# Designing an antibody Fv against threonine dehydratase

The target is threonine dehydratase from Bacillaceae.

Target sequence: MEFELKNKNGAIPCLVVADYDNGRFMIREEDTSGEIFNDPTTMLSWIEKNWNSKDFEDEMLYSKMVASLEQIAHEEST

Starting Fv, numbered sequentially along each chain: VH: QVQLQESGPGLVAPSQSLSITCTVSGFSLTNNFVNWVRQPPGKGLEWLGMILISGTAKYNSALKSRLSISKDNSKSQVFLKMNSLHTDDTARYYCARERLLYLDYWGQGTTVTVSS VL: DIVLTQSPASLSASVGETVTITCRASGNLNDVLAWYQQKQGKSPQLLVYYASTLADGVPSRFSGSGSGTQYSLKINSLQPDDFGSYYCQHIAKGTLTFGGGTKLEIK

Modelled complex:
Amino acid sequence: MEFELKNKNGAIPCLVVADYDNGRFMIREEDTSGEIFNDPTTMLSWIEKNWNSKDFEDEMLYSKMVASLEQIAHEEST
Amino acid sequence: QVQLQESGPGLVAPSQSLSITCTVSGFSLTNNFVNWVRQPPGKGLEWLGMILISGTAKYNSALKSRLSISKDNSKSQVFLKMNSLHTDDTARYYCARERLLYLDYWGQGTTVTVSS
Amino acid sequence: DIVLTQSPASLSASVGETVTITCRASGNLNDVLAWYQQKQGKSPQLLVYYASTLADGVPSRFSGSGSGTQYSLKINSLQPDDFGSYYCQHIAKGTLTFGGGTKLEIK
């Protein structure tokens, strides 16, 4: 999955990428800084601690991003 | 306002099937996950399973052969079915919304007694 | 699958005391751990998530801590309303696990 989310105060969109097949889990923030994660569960935890949906222009898109990432986290085999 | 409410049969005979409906309001099943949890009298919480936004279900491996979880997004309902009931299945049955890997809202629960 | 072991299984304490409940995991939880309170005859309620973050409306006398395989819930200055059962919880890869619970009783 890939989502672009416009922060109300940012010049460029934040990017959320979760690609299980290639092991690529990353966030690029509005200041171009990035975070890399080993799995979608730790990525969800980081988003919950560091982001607030109200800071984004499209809260419904934010909710869809979170739901999609959580779906990926639950579809992983043990 | 987020709410979940379980509706079940109350009393069921052994070897029969249990069907419980969870009716939700204040959120959409297309973007939210729902889990089923039971609690036998005087005992702890036991996870039964969950329904994903895709409609795929996950189950407690010890109970998987007897469980079926499904949903109807348009009716805002989640369904639990358990076959081949034993008296040990007597419990309070809860549905709970999962948000960001935690169960933030719970129903009141419904008591199911399995007895002749 | 992850196994969560809570201790103690039961605990008696007086109003005003401070208590600590522990949850030990069979593997690293990466702070994906929640605590729930269940008062007698009521549904469980979320107290703590991500090991240490208080849920909305939870009094600050509750606190969660820990990392890796060992986590704790601390209740400062026990109130009459705090008696009941407490459960830890982890979820990973579509499998949810509860600890066995801790019953907190008034002394």
């Amino acid at each position: 999955m890939e989502f672009e989310l416009k922060n109300k105060n940012g010049a460029i969109p934040c990017l959320v990428v979760a690609d299980y097949d290639n092991g690529r889990f990353m966030i690029r923030e509005e200041d171009t800084s990035g975070e890399i994660f080993n799995d979608p569960t730790t990525m969800l935890s980081w988003i919950e601690k560091n982001w607030n949906s109200k800071d984004f222009e499209d809260e419904m898109l934010y909710s869809k991003m979170v739901a999609s990432l959580e779906q990926i986290a639950h579809e992983e085999s043990t | 306002q987020v709410q979940l409410q379980e509706s079940g049969p109350g009393l069921v005979a052994p070897s029969q099937s249990l069907s419980i409906t969870c009716t939700v309001s204040g959120f959409s099943l297309t973007n939210n996950f729902v889990n089923w949890v039971r609690q036998p009298p005087g005992k702890g919480l036991e996870w039964l399973g969950m329904i994903l936004i895709s409609g795929t279900a996950k189950y407690n491996s010890a109970l998987k052969s007897r469980l079926s979880i499904s949903k109807d997004n348009s009716k805002s309902q989640v369904f639990l079915k358990m076959n081949s009931l034993h008296t040990d299945d007597t419990a309070r049955y809860y549905c709970a919304r999962e948000r960001l890997l935690y169960l933030d809202y719970w129903g009141q629960g419904t008591t199911v007694t399995v007895s002749s | 699958d992850i196994v969560l072991t809570q201790s103690p299984a039961s605990l008696s304490a007086s109003v005003g005391e401070t208590v600590t409940i522990t949850c030990r995991a069979s593997g690293n939880l990466n702070d994906v751990l929640a605590w729930y309170q269940q008062k007698q005859g009521k549904s469980p309620q979320l107290l703590v998530y991500y090991a240490s973050t208080l849920a909305d409306g939870v009094p600050s006398r509750f606190s969660g801590s820990g990392s890796g395989t060992q986590y704790s819930l601390k209740i400062n200055s026990l109130q009459p309303d705090d008696f009941g059962s407490y459960y830890c919880q982890h979820i990973a890869k579509g499998t949810l696990t509860f600890g066995g619970g801790t019953k907190l009783e008034i002394k």

All structures and binding outcomes here are predicted by computation, not measured.

## Mutant 1: VH L52G

VH L52, in CDR-H2, rests against target Q71 and H74, and VH L52G removes its side chain. Computationally, this mutant binds very unfavorably compared with the starting design, which remains the running best. No reliable complex emerges. Glycine probably leaves a gap at the interface and loosens the loop.

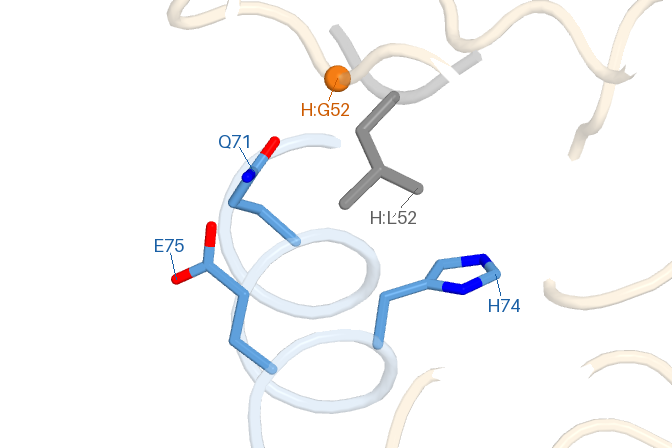
VH L52G beside target Q71, H74 and E75, with the old side chain gray, the new residue orange and the target blue. Each close-up shows one of several predicted models, with close polar atoms joined by dashes; the discussion ignores those that don't recur across predictions.

## Mutant 2: VH N31V

VH N31V replaces a CDR-H1 asparagine that only grazes target S63, K64 and A67. Relative to the running best, the mutant is predicted to bind better, and the edit is kept. Valine settles against target K64 and A67, probably because a small nonpolar group suits the alanine methyl and the lysine's hydrocarbon stem.

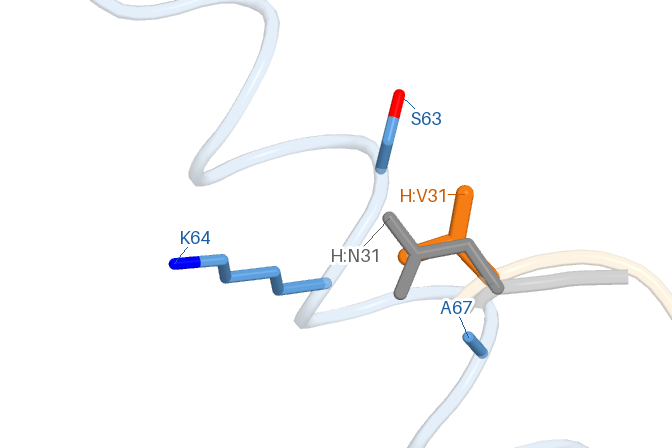
VH N31V with target S63, K64 and A67.

## Mutant 3: VH L52M

VH L52 now touches target Q71, H74 and E75. When VH L52M is tried, modelled binding drops, so leucine stays. Methionine reaches the same three residues, while VH E98 gains contact with target E70 and VL K93 loses target E76. These shifts do not clearly explain the drop, though flexible methionine may cost more to hold in place.

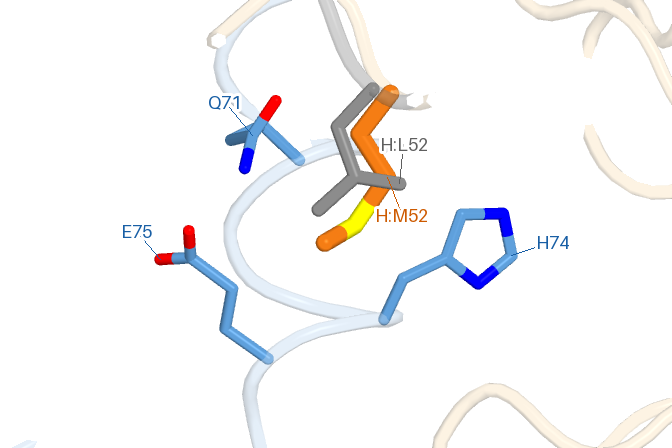
VH L52M with target Q71, H74 and E75.

## Mutant 4: VL Y49S and VL Y50R

Framework residue VL Y49 lies against target E48 and hydrogen-bonds to it, while VL Y50, in CDR-L2, touches target S45 and E48. With VL Y49S and VL Y50R, predicted binding comes out stronger than for the running best, and both edits are kept. Serine hardly reaches target E48, but arginine forms a salt bridge with it and leans on target K49. Charge pairing may help, although neither edit can be credited alone.

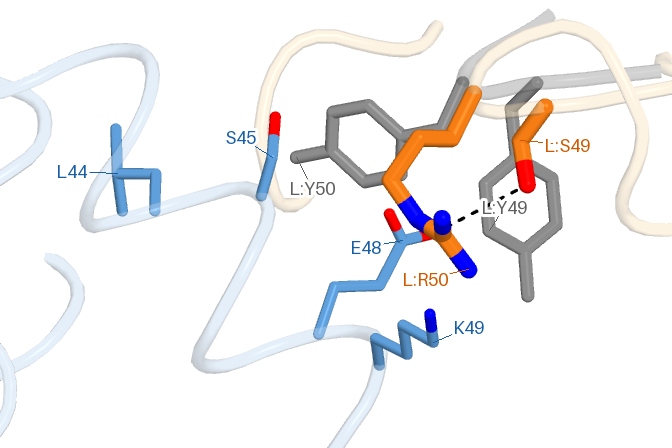
VL Y49S and VL Y50R with target L44, S45, E48 and K49.

## Mutant 5: VH I53V and VL R50Y

VH I53V shortens a CDR-H2 residue that touches target A67 and Q71 and makes a backbone hydrogen bond to the latter. VL R50Y replaces the arginine at target E48 and K49. Computationally, the mutant binds comparably to the running best, and neither edit is adopted.

Valine holds target Q71 but loses A67, and tyrosine returns to target S45 and E48. Either the lost salt bridge is dispensable or other changes offset it.

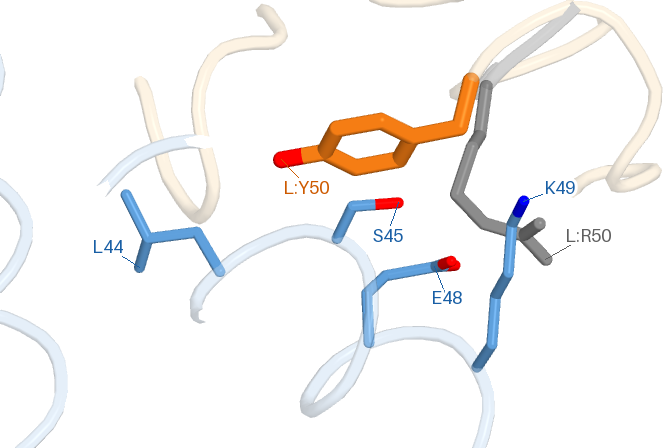
VL R50Y with target L44, S45, E48 and K49.

## Mutant 6: VH E98M and VL I91T

VH E98M replaces a CDR-H3 glutamate that hydrogen-bonds to target H74 but sits near the like-charged E70. VL I91T alters a CDR-L3 residue that also touches target H74. Relative to the running best, the pair is predicted to bind far worse and is discarded. The model finds no dependable binding arrangement. Losing the histidine's hydrogen bond may outweigh any relief of charge repulsion, but the two edits are not separated here.

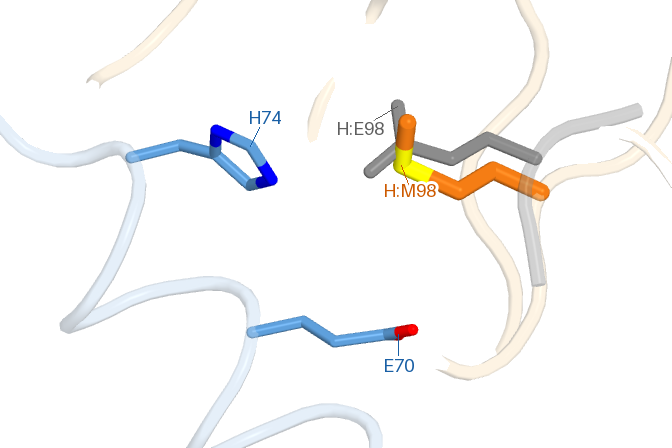
VH E98M with target E70 and H74.

## Mutant 7: VL V32A

VL V32, in CDR-L1, sits against target T41. When VL V32A is tried, binding falls according to the model, and valine is retained. Alanine makes no consistent target contact, which suggests that valine's two methyl groups are needed to span the distance.

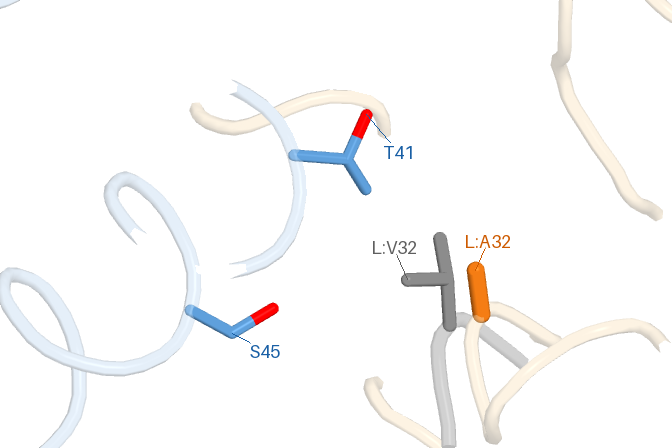
VL V32A with target T41 and S45.

## Mutant 8: VH L100H and VL K93Y

VH L100, in CDR-H3, touches target E48 and V66, and its backbone hydrogen-bonds to target E70. VL K93, in CDR-L3, meets target E76. With VH L100H and VL K93Y, computed binding comes out about equal to that of the running best, which stands. Both new residues preserve the old contacts, so these positions seem to accept rings, although opposing effects could be cancelling.

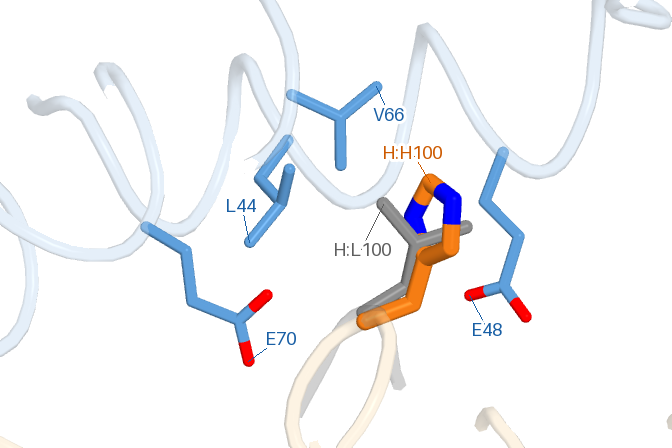
VH L100H with target L44, E48, V66 and E70.

## Mutant 9: VH F33M and VL K93R

VH F33M replaces a CDR-H1 ring spanning target A67, E70, Q71 and H74, and VL K93R replaces the lysine at target E76. Computationally, the mutant binds unfavorably compared with the running best and is dropped.

Methionine misses target A67, and arginine makes only glancing contacts. The backbone hydrogen bond from VH L101 to target E70 also disappears. A shift in the neighboring loops may explain the loss, and either edit could cause it.

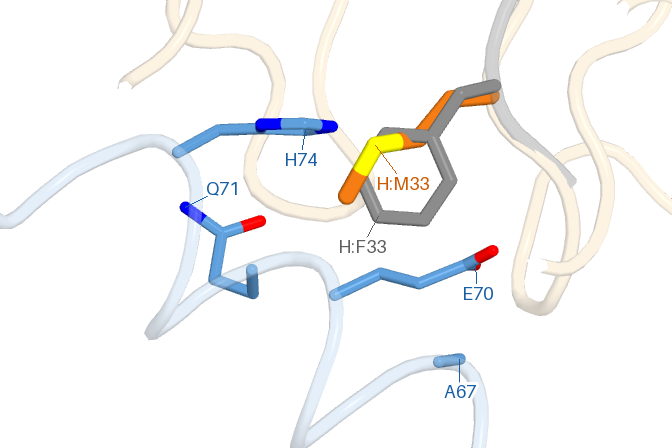
VH F33M with target A67, E70, Q71 and H74.

## Mutant 10: VH I53L

VH I53L moves the branch point of the side chain lying on target A67 and Q71. Relative to the running best, it is expected to bind far worse, so isoleucine stays. Leucine keeps the local contacts, but VH V31 loses target S63, K64 and A67. The altered shape may displace CDR-H1, so even a conservative edit could carry a cost in the next loop.

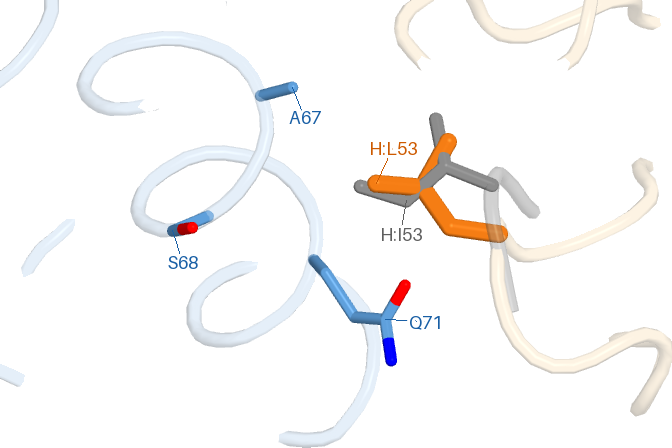
VH I53L with target A67, S68 and Q71.

## Mutant 11: VH L101T

VH L101, in CDR-H3, presses against target L44 and E70, with a backbone hydrogen bond to the latter. When VH L101T is tried, modelled binding drops steeply, and the edit is rejected. No convincing complex is predicted. Threonine is probably too short and polar to cover the hydrophobic surface at target L44.

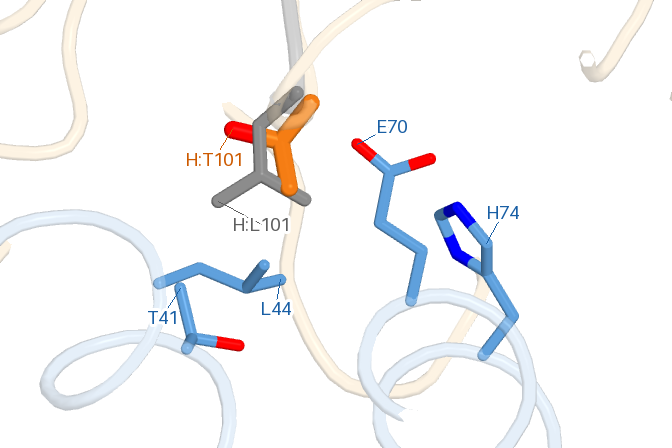
VH L101T with target T41, L44, E70 and H74.

## Mutant 12: VH I53N and VL S49H

VH I53 contacts target A67 and Q71, whereas VL S49 only brushes target E48. With VH I53N and VL S49H, predicted binding comes out far weaker than for the running best, and neither is kept. The Fv cannot be placed with confidence. A preference for nonpolar, beta-branched residues at VH 53 would fit the valine, leucine and asparagine mutants, though the histidine may contribute too.

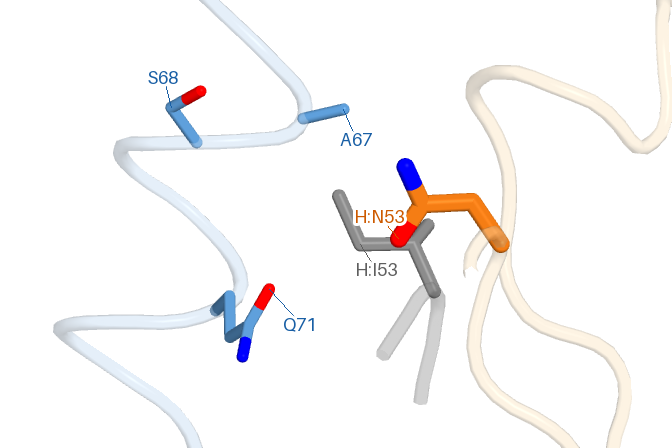
VH I53N with target A67, S68 and Q71.

## Mutant 13: VH L100D, VH L101R and VL G94F

VH L100D and VH L101R put charges where two leucines meet target L44, E48, V66 and E70. VL G94F replaces a CDR-L3 glycine that shares a backbone-to-backbone hydrogen bond with target H74. Computationally, the mutant binds very unfavorably compared with the running best and is set aside.

No reliable structure shows why. Aspartate may be repelled by the target's glutamates, either charge may be costly to bury, and phenylalanine may crowd the backbone contact.

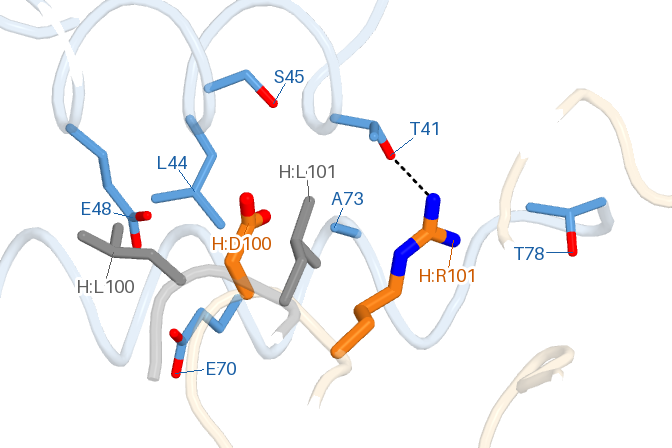
VH L100D and VH L101R with target residues including T41, L44, E48 and E70.

## Mutant 14: VH L100F

VH L100F enlarges the side chain touching target E48 and V66. Relative to the running best, it is predicted to bind better and is carried forward. Phenylalanine keeps those contacts and the backbone hydrogen bond to target E70, and adds target L44 and I47. It probably fills this largely hydrophobic patch more fully than leucine or the smaller, more polar ring of histidine.

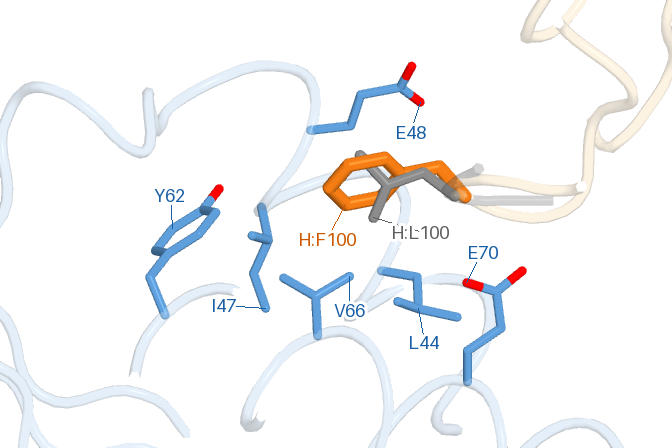
VH L100F with target L44, I47, E48, Y62, V66 and E70.

## Mutant 15: VH M50N and VH L52A

In CDR-H2, VH M50 touches target H74, and VH L52 touches target Q71 and H74. When VH M50N and VH L52A are tried together, computed binding drops sharply, and both are discarded. The new side chains scarcely reach the target, and VH I53 loses its hold on target Q71. As in mutant 1, removing nonpolar bulk here seems costly, though each edit's share is unknown.

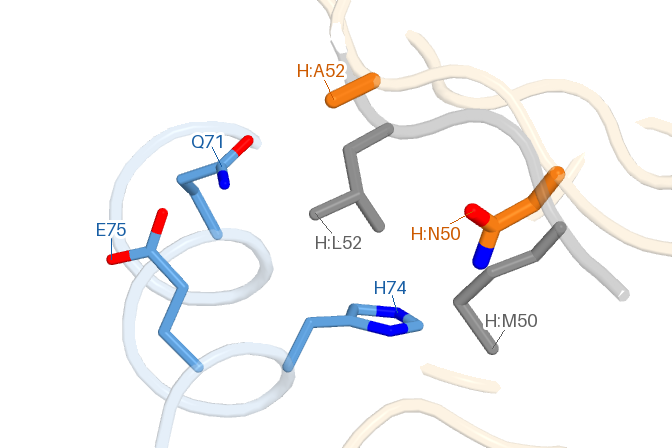
VH M50N and VH L52A with target Q71, H74 and E75.

## Mutant 16: VH F33S, VH Y102K and VL I91T

VH F33 covers target A67, E70, Q71 and H74, VH Y102 in CDR-H3 skims target E48, and VL I91 touches target H74. With VH F33S, VH Y102K and VL I91T, predicted binding comes out stronger than for the running best, and all three are kept.

Lysine forms a salt bridge with target E48. Serine has no lasting target contact and threonine only a faint one, while VH E98 gains packing against target E70 and H74, and VH I53 loses target Q71. The salt bridge and repacking may outweigh the losses, but no edit is isolated. VL I91T is tolerated here, which points tentatively to VH E98M as the problem in mutant 6.

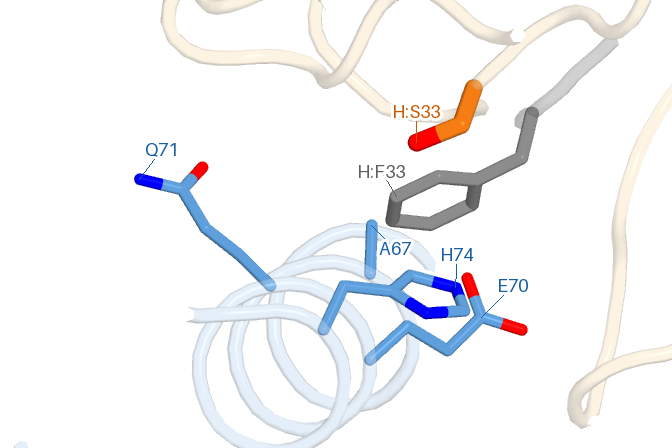
VH F33S with target A67, E70, Q71 and H74.

## The resulting Fv

Mutant 16 is the overall best, with a confidently modelled interface and far better predicted binding than the start. It carries N31V, F33S, L100F and Y102K in VH, and Y49S, Y50R and I91T in VL.

Final sequence: VH: QVQLQESGPGLVAPSQSLSITCTVSGFSLTVNSVNWVRQPPGKGLEWLGMILISGTAKYNSALKSRLSISKDNSKSQVFLKMNSLHTDDTARYYCARERFLKLDYWGQGTTVTVSS VL: DIVLTQSPASLSASVGETVTITCRASGNLNDVLAWYQQKQGKSPQLLVSRASTLADGVPSRFSGSGSGTQYSLKINSLQPDDFGSYYCQHTAKGTLTFGGGTKLEIK

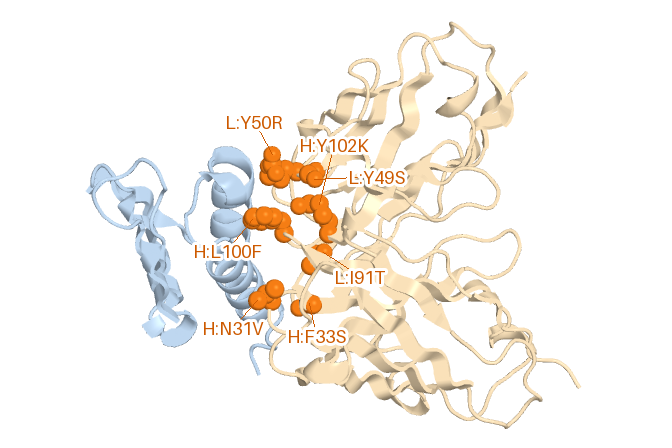
The final complex, with the target pale blue, the Fv pale orange and side chains that differ from the start as orange spheres.

## What this target wants from a binder

The predictions favor nonpolar side chains fitted closely to the target's helices. VH F100 and VH L101 cover the patch around target L44, I47 and V66, while their backbones hydrogen-bond to target E70. Valine suits VH 31, near target K64, and VL 32, against target T41. Leucine is preferred at VH 52, on target Q71 and H74, and a nonpolar, beta-branched residue at VH 53.

The favored designs also keep VH M50 against target H74, along with hydrogen bonds to that histidine from VH E98 and VL G94. Positive charges at VL 50 and VH 102 complement target E48, although both arrive with other edits. VH 33 need not be aromatic, at least alongside the accompanying changes.

The predictions disfavor shrinking VH 52 or VL 32, making VH 101 short and polar, and even the conservative edits VH L52M and VH I53L. On the weaker evidence of combined edits, they also argue against replacing VH E98 or placing charges at VH 100 and VH 101.